# Substitutions in a nanobody designed against an anti-sigma factor antagonist

The starting design was a 120-residue nanobody modelled against an anti-sigma factor antagonist from the Bacteroidota/Chlorobiota group.

Target: MHNPSVMSFSVEPLNAETVVIRVGKALDFRNAAEFKAICQEQVQNGVRNFILDFSETGILDSTGLGAIFSLYRQVSPRNGQVVFASVSRPVQVVVQLTRTYKVFRQFPTVEAAQEALQQT

Starting nanobody: DVQLVESGGGLVQPGGSLRLSCAASGDVSRINAMGWYRQAPGKQRELVATIRSSGRTNYADSVKGRFTISRDNAKNTVYLQMNSLRPEDTAVYYCNAVKRVSPVSFKNYWGQGTLVTVSS

Numbering is sequential along each chain, not an antibody scheme. The nanobody's CDR3 lay along the target's V11–A16 stretch and reached the helix carrying I38, E41, Q42 and N45. Framework residues Y37 and W110 met target A16, while CDR2 touched the helix bearing E111, Q114 and Q118.

Every structure and outcome here came from a model's predictions, not from experiments. Each candidate was built on the best design so far, called the baseline.

## R52E + S105Q

Binder R52, in CDR2, only grazed target L14 and Q114, while S105, in CDR3, hydrogen-bonded to target E41. Computed against the baseline, the pair was strongly negative for binding. The model could not place this candidate reliably. Another acid may have been unwelcome on this glutamate-rich face, but the two substitutions could not be separated.

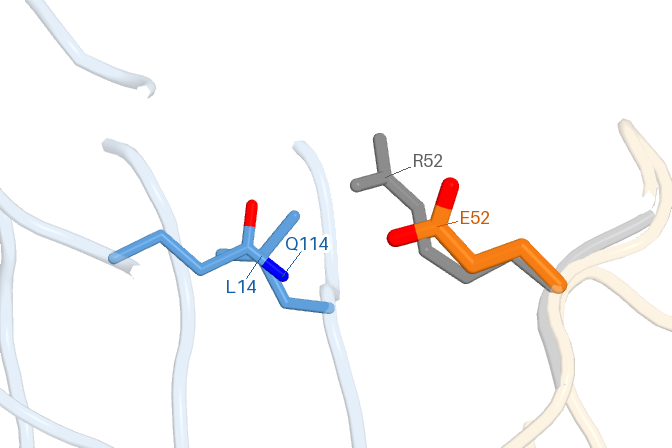
R52E laid onto the earlier pose near target L14 and Q114, with the old side chain gray, the new one orange and target residues blue. Throughout, dashed lines are the polar contacts of just the one model drawn; the text counts only contacts that most of the models share.

## R52F

The same lightly engaged arginine became phenylalanine. Relative to the baseline, R52F was predicted to bind worse. The ring rested against target L14, but binder Y37 lost target E17 and binder V98 lost target N15. Fitting it in may have disturbed those other contacts.

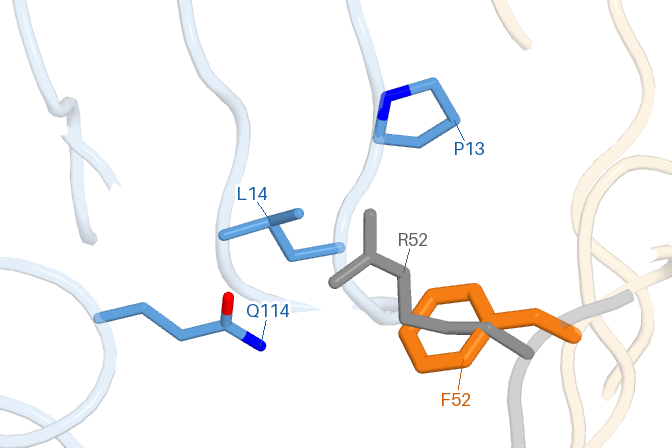
R52F beside target P13, L14 and Q114.

## N32K + R52L

Binder N32, in CDR1, hydrogen-bonded to target E12 and touched P13; R52 again brushed L14 and Q114. This variant's modelled grip was tighter than before, and it became the baseline.

K32 kept only the P13 contact, and L52 settled against L14. Binder N58 and K64 picked up target E115, while Y37 and F106 shed some contacts. Leucine plausibly suited the hydrophobic L14, though neither substitution could be credited alone.

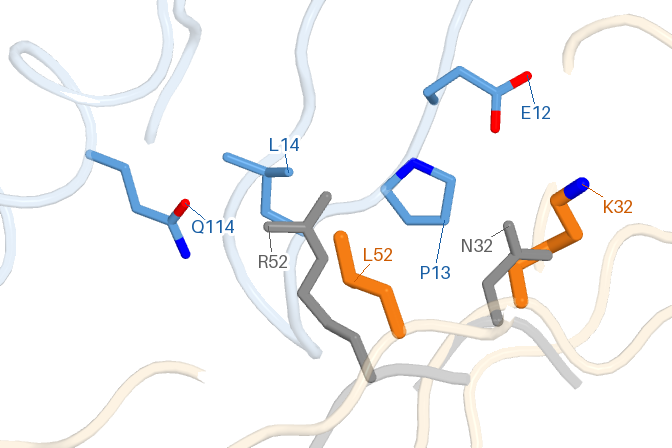
N32K + R52L with target E12, P13, L14 and Q114.

## R100Y

In CDR3, R100 formed a salt bridge with target E12 and a hydrogen bond to the V11 backbone. With R100Y on the binder, predicted binding went down. Tyrosine kept the backbone bond and leaned on V11 and P13, and binder F106 gained contacts. The salt bridge was gone, however, suggesting that charge pairing was worth more here than extra packing.

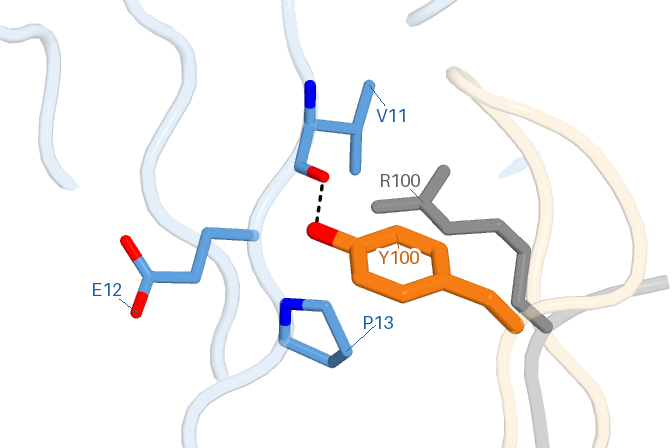
R100Y next to target V11, E12 and P13.

## N58R

Binder N58, in CDR2, touched target Q114 and hydrogen-bonded to E115 and Q118. The computed effect of N58R was flat, so the baseline stood. Arginine made salt bridges to E111 and E115 and a hydrogen bond to Q114. These may have done little more than repay the cost of desolvating and ordering a long side chain.

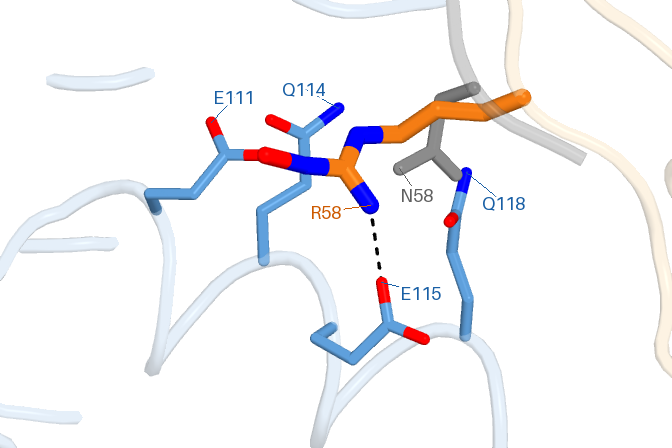
N58R facing target E111, Q114, E115 and Q118.

## N108D

Binder N108, in CDR3, sat against target A16 and hydrogen-bonded to its backbone. Relative to the baseline, N108D was expected to bind far worse, and no dependable pose emerged. Aspartate has nearly the same shape but lacks the amide's hydrogen-bond donor. Losing that donor while introducing a charge near backbone carbonyls was a plausible cause.

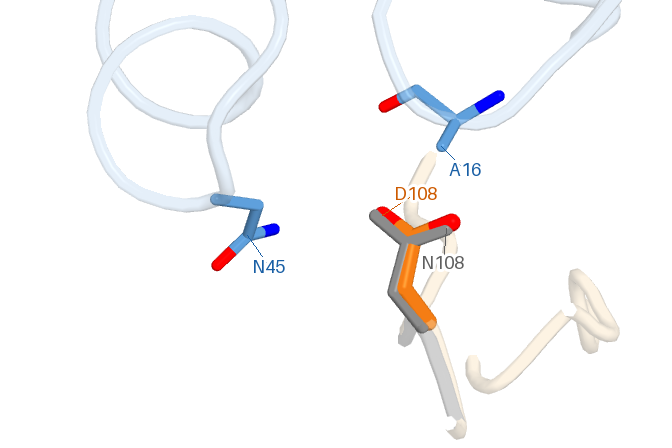
N108D superimposed on the earlier pose, with target A16 and N45.

## S105F

Binder S105 hydrogen-bonded to target E41. The S105F variant's predicted grip was no tighter or looser than before. The ring lay against E41 instead, so the hydrogen bond seemed replaceable. Serine stayed.

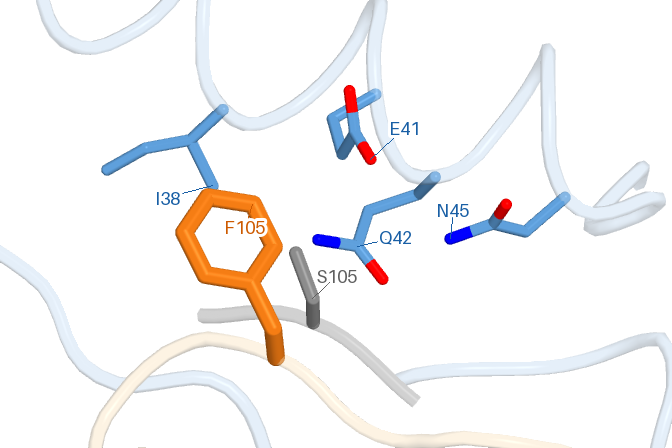
S105F alongside target I38, E41, Q42 and N45.

## F106L

In the baseline, CDR3 residue F106 contacted target V11, E12 and P13. With F106L, computed binding went up, and the substitution was carried forward.

Leucine retained V11 and P13, and its backbone hydrogen-bonded to target N45. Binder P103 gained a backbone-to-backbone bond with target V11, V104 reached F9, and T50 met N15, although the contacts to E115 disappeared. The smaller hydrophobic side chain probably let CDR3 sit closer to the target strand.

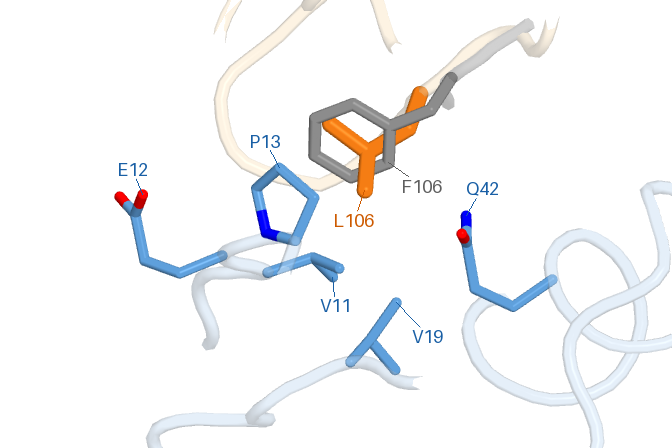
F106L among target V11, E12, P13, V19 and Q42.

## N96K

Binder N96, at the base of CDR3, touched target A16. Computed against the baseline, N96K was strongly negative for binding and left the pose uncertain. Several binder residues converged on A16, so a long, charged side chain may have had no room, even with acidic E17 next along the target chain.

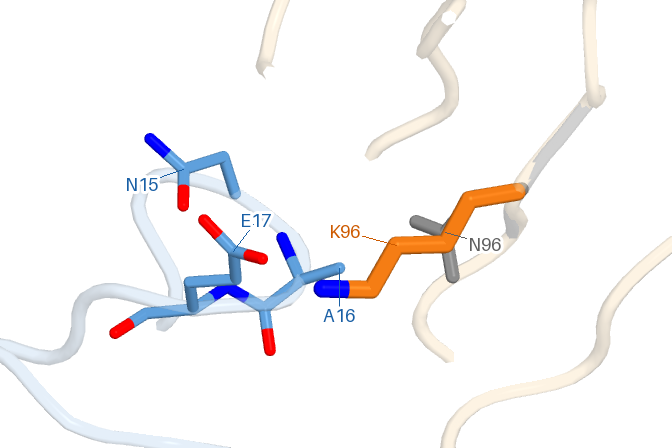
N96K overlaid on the earlier pose near target N15, A16 and E17.

## R100K

Binder R100 still engaged target E12 and the V11 backbone. Relative to the baseline, R100K was predicted to bind about the same, and arginine stayed. Lysine preserved both interactions, although binder N108 lost its hydrogen bonds. Together with the tyrosine result, this pointed to positive charge as the useful feature at 100.

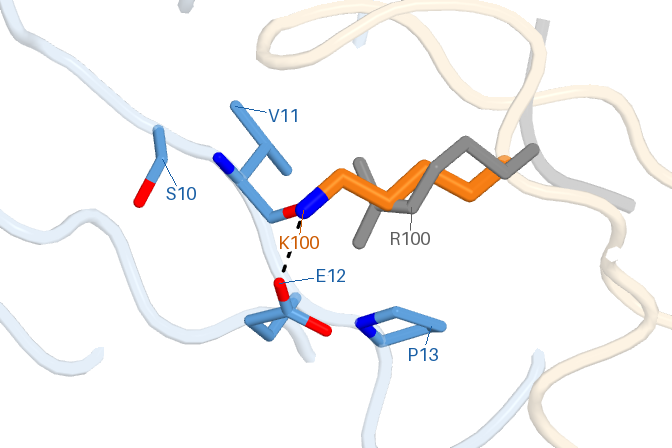
R100K with target S10, V11, E12 and P13.

## L106E

Binder L106 nestled against target V11 and P13, with its backbone bonded to N45. The L106E variant's modelled grip was far looser than before, and the model found no convincing arrangement. A carboxylate was probably costly to bury in a nonpolar site that had accepted both phenylalanine and leucine.

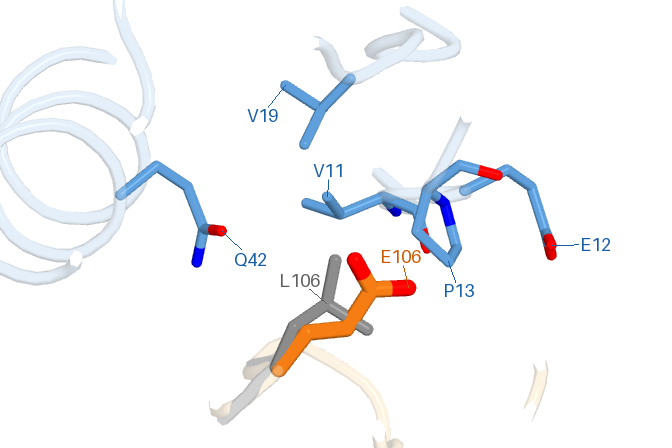
L106E placed on the earlier pose among target V11, E12, P13, V19 and Q42.

## V104F

Binder V104, in CDR3, contacted target F9 and I38. With V104F, predicted binding was flat, and valine stayed. Phenylalanine touched the same pair and gained a backbone bond to target Q42, while binder P103 lost its bond to V11. The patch apparently accepted a larger hydrophobe without rewarding it.

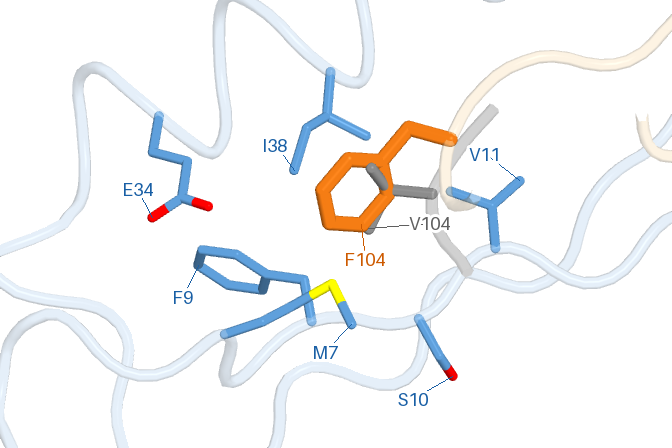
V104F near target F9, V11 and I38.

## N108Q

Binder N108 now hydrogen-bonded to the backbones of target A16 and N45, and still touched A16. Computed against the baseline, N108Q was positive for binding, so it was kept.

Glutamine held on to A16 but gave up N45, and binder L106 gained contact with target Q42. Unlike aspartate, it preserved a neutral amide. Its extra length may have let the loop settle better, but the contacts did not clearly explain the gain.

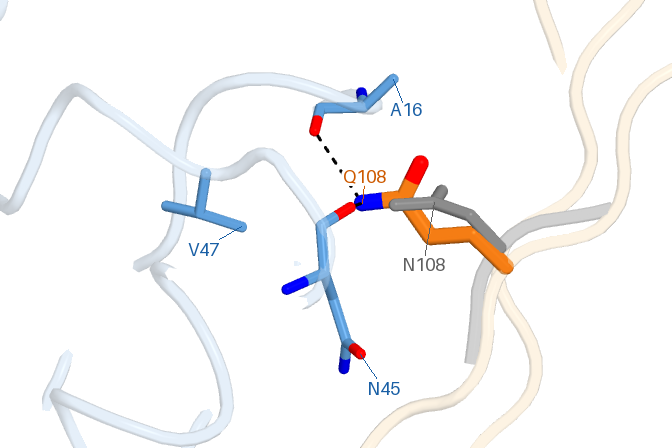
N108Q beside target A16, N45 and V47.

## N58D

Binder N58 hydrogen-bonded to target Q114 and Q118. Relative to the baseline, N58D was expected to bind about the same and was not adopted. Aspartate kept only Q118 as a partner. Since arginine had also made little difference, this position seemed indifferent to charge.

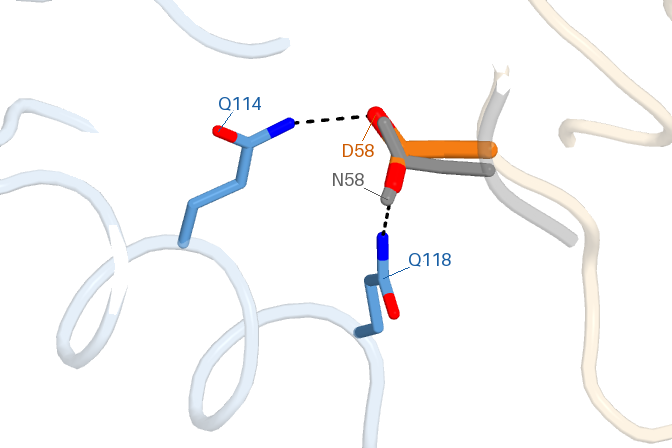
N58D with target Q114 and Q118.

## L52F + P103K

Binder L52 touched target L14, and P103, in CDR3, made a backbone-to-backbone bond with V11. This variant's predicted grip was unchanged, as was the baseline.

F52 stayed on L14, while K103 kept the backbone bond, hydrogen-bonded to target S8 and touched S10. Binder K32 and T50 lost their contacts with P13 and N15. Lysine might have offset a cost from phenylalanine, or both might have been neutral in this background.

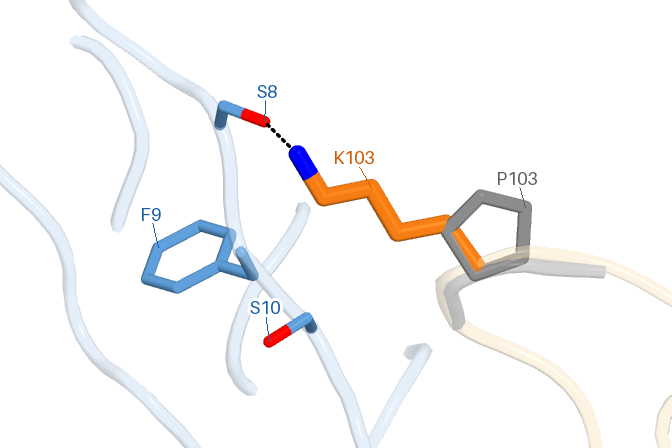
P103K near target S8, F9 and S10.

## P103Y

Binder P103 met target V11 through its backbone. With P103Y, computed binding was flat, and proline stayed. Tyrosine reached target P4 and preserved the V11 bond. Proline, lysine and tyrosine had all supported that bond, suggesting that the side chain mattered little.

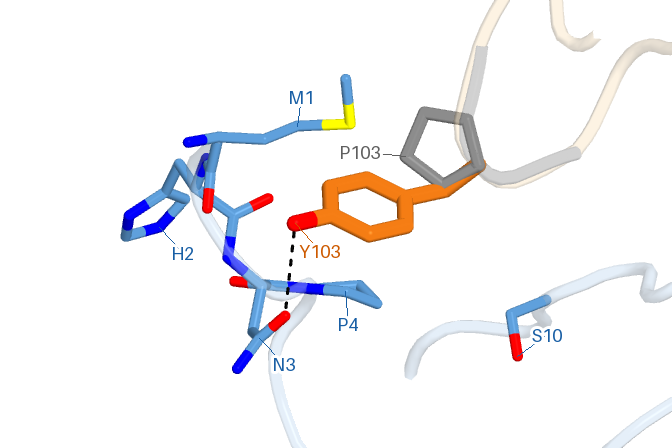
P103Y beside target M1–P4 and S10.

## The final design

The best design carried N32K + R52L + F106L + N108Q. It was predicted to bind far better than the start, and the model was confident in its interface.

Final nanobody: DVQLVESGGGLVQPGGSLRLSCAASGDVSRIKAMGWYRQAPGKQRELVATILSSGRTNYADSVKGRFTISRDNAKNTVYLQMNSLRPEDTAVYYCNAVKRVSPVSLKQYWGQGTLVTVSS

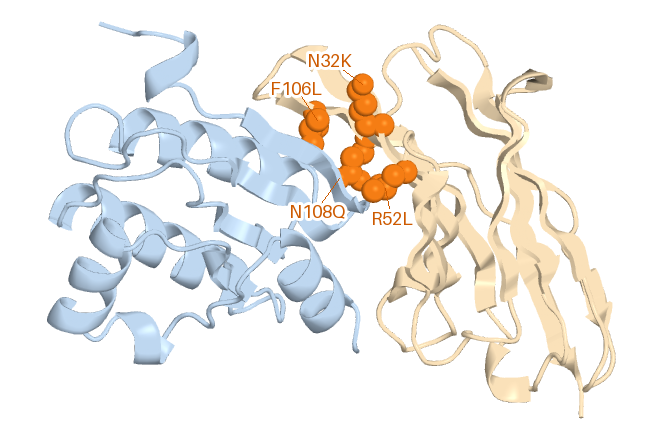
The final complex, with the target pale blue, the binder pale orange and side chains that differ from the start as orange spheres.

## What this target wants from a binder

The predictions favored an interface centered on the target's V11–A16 stretch. At binder position 106, they called for a hydrophobic side chain against V11 and P13, with leucine ahead of phenylalanine. At 100, they favored arginine or lysine paired with target E12. At 108, they preferred a neutral amide bonded to the A16 backbone, with glutamine ahead of asparagine.

Leucine at binder 52, against target L14, was favored in combination with K32. Valine and phenylalanine served equally at 104, over target F9 and I38. Binder positions 58, 103 and 105 tolerated quite different side chains, and added contacts there brought no predicted gain.

The predictions argued most strongly against new charges in the core of the interface: acids at binder 106 or 108, and lysine at 96. The R52E + S105Q pair also fared very poorly, while R52F alone and trading the charge at 100 for tyrosine carried smaller predicted costs.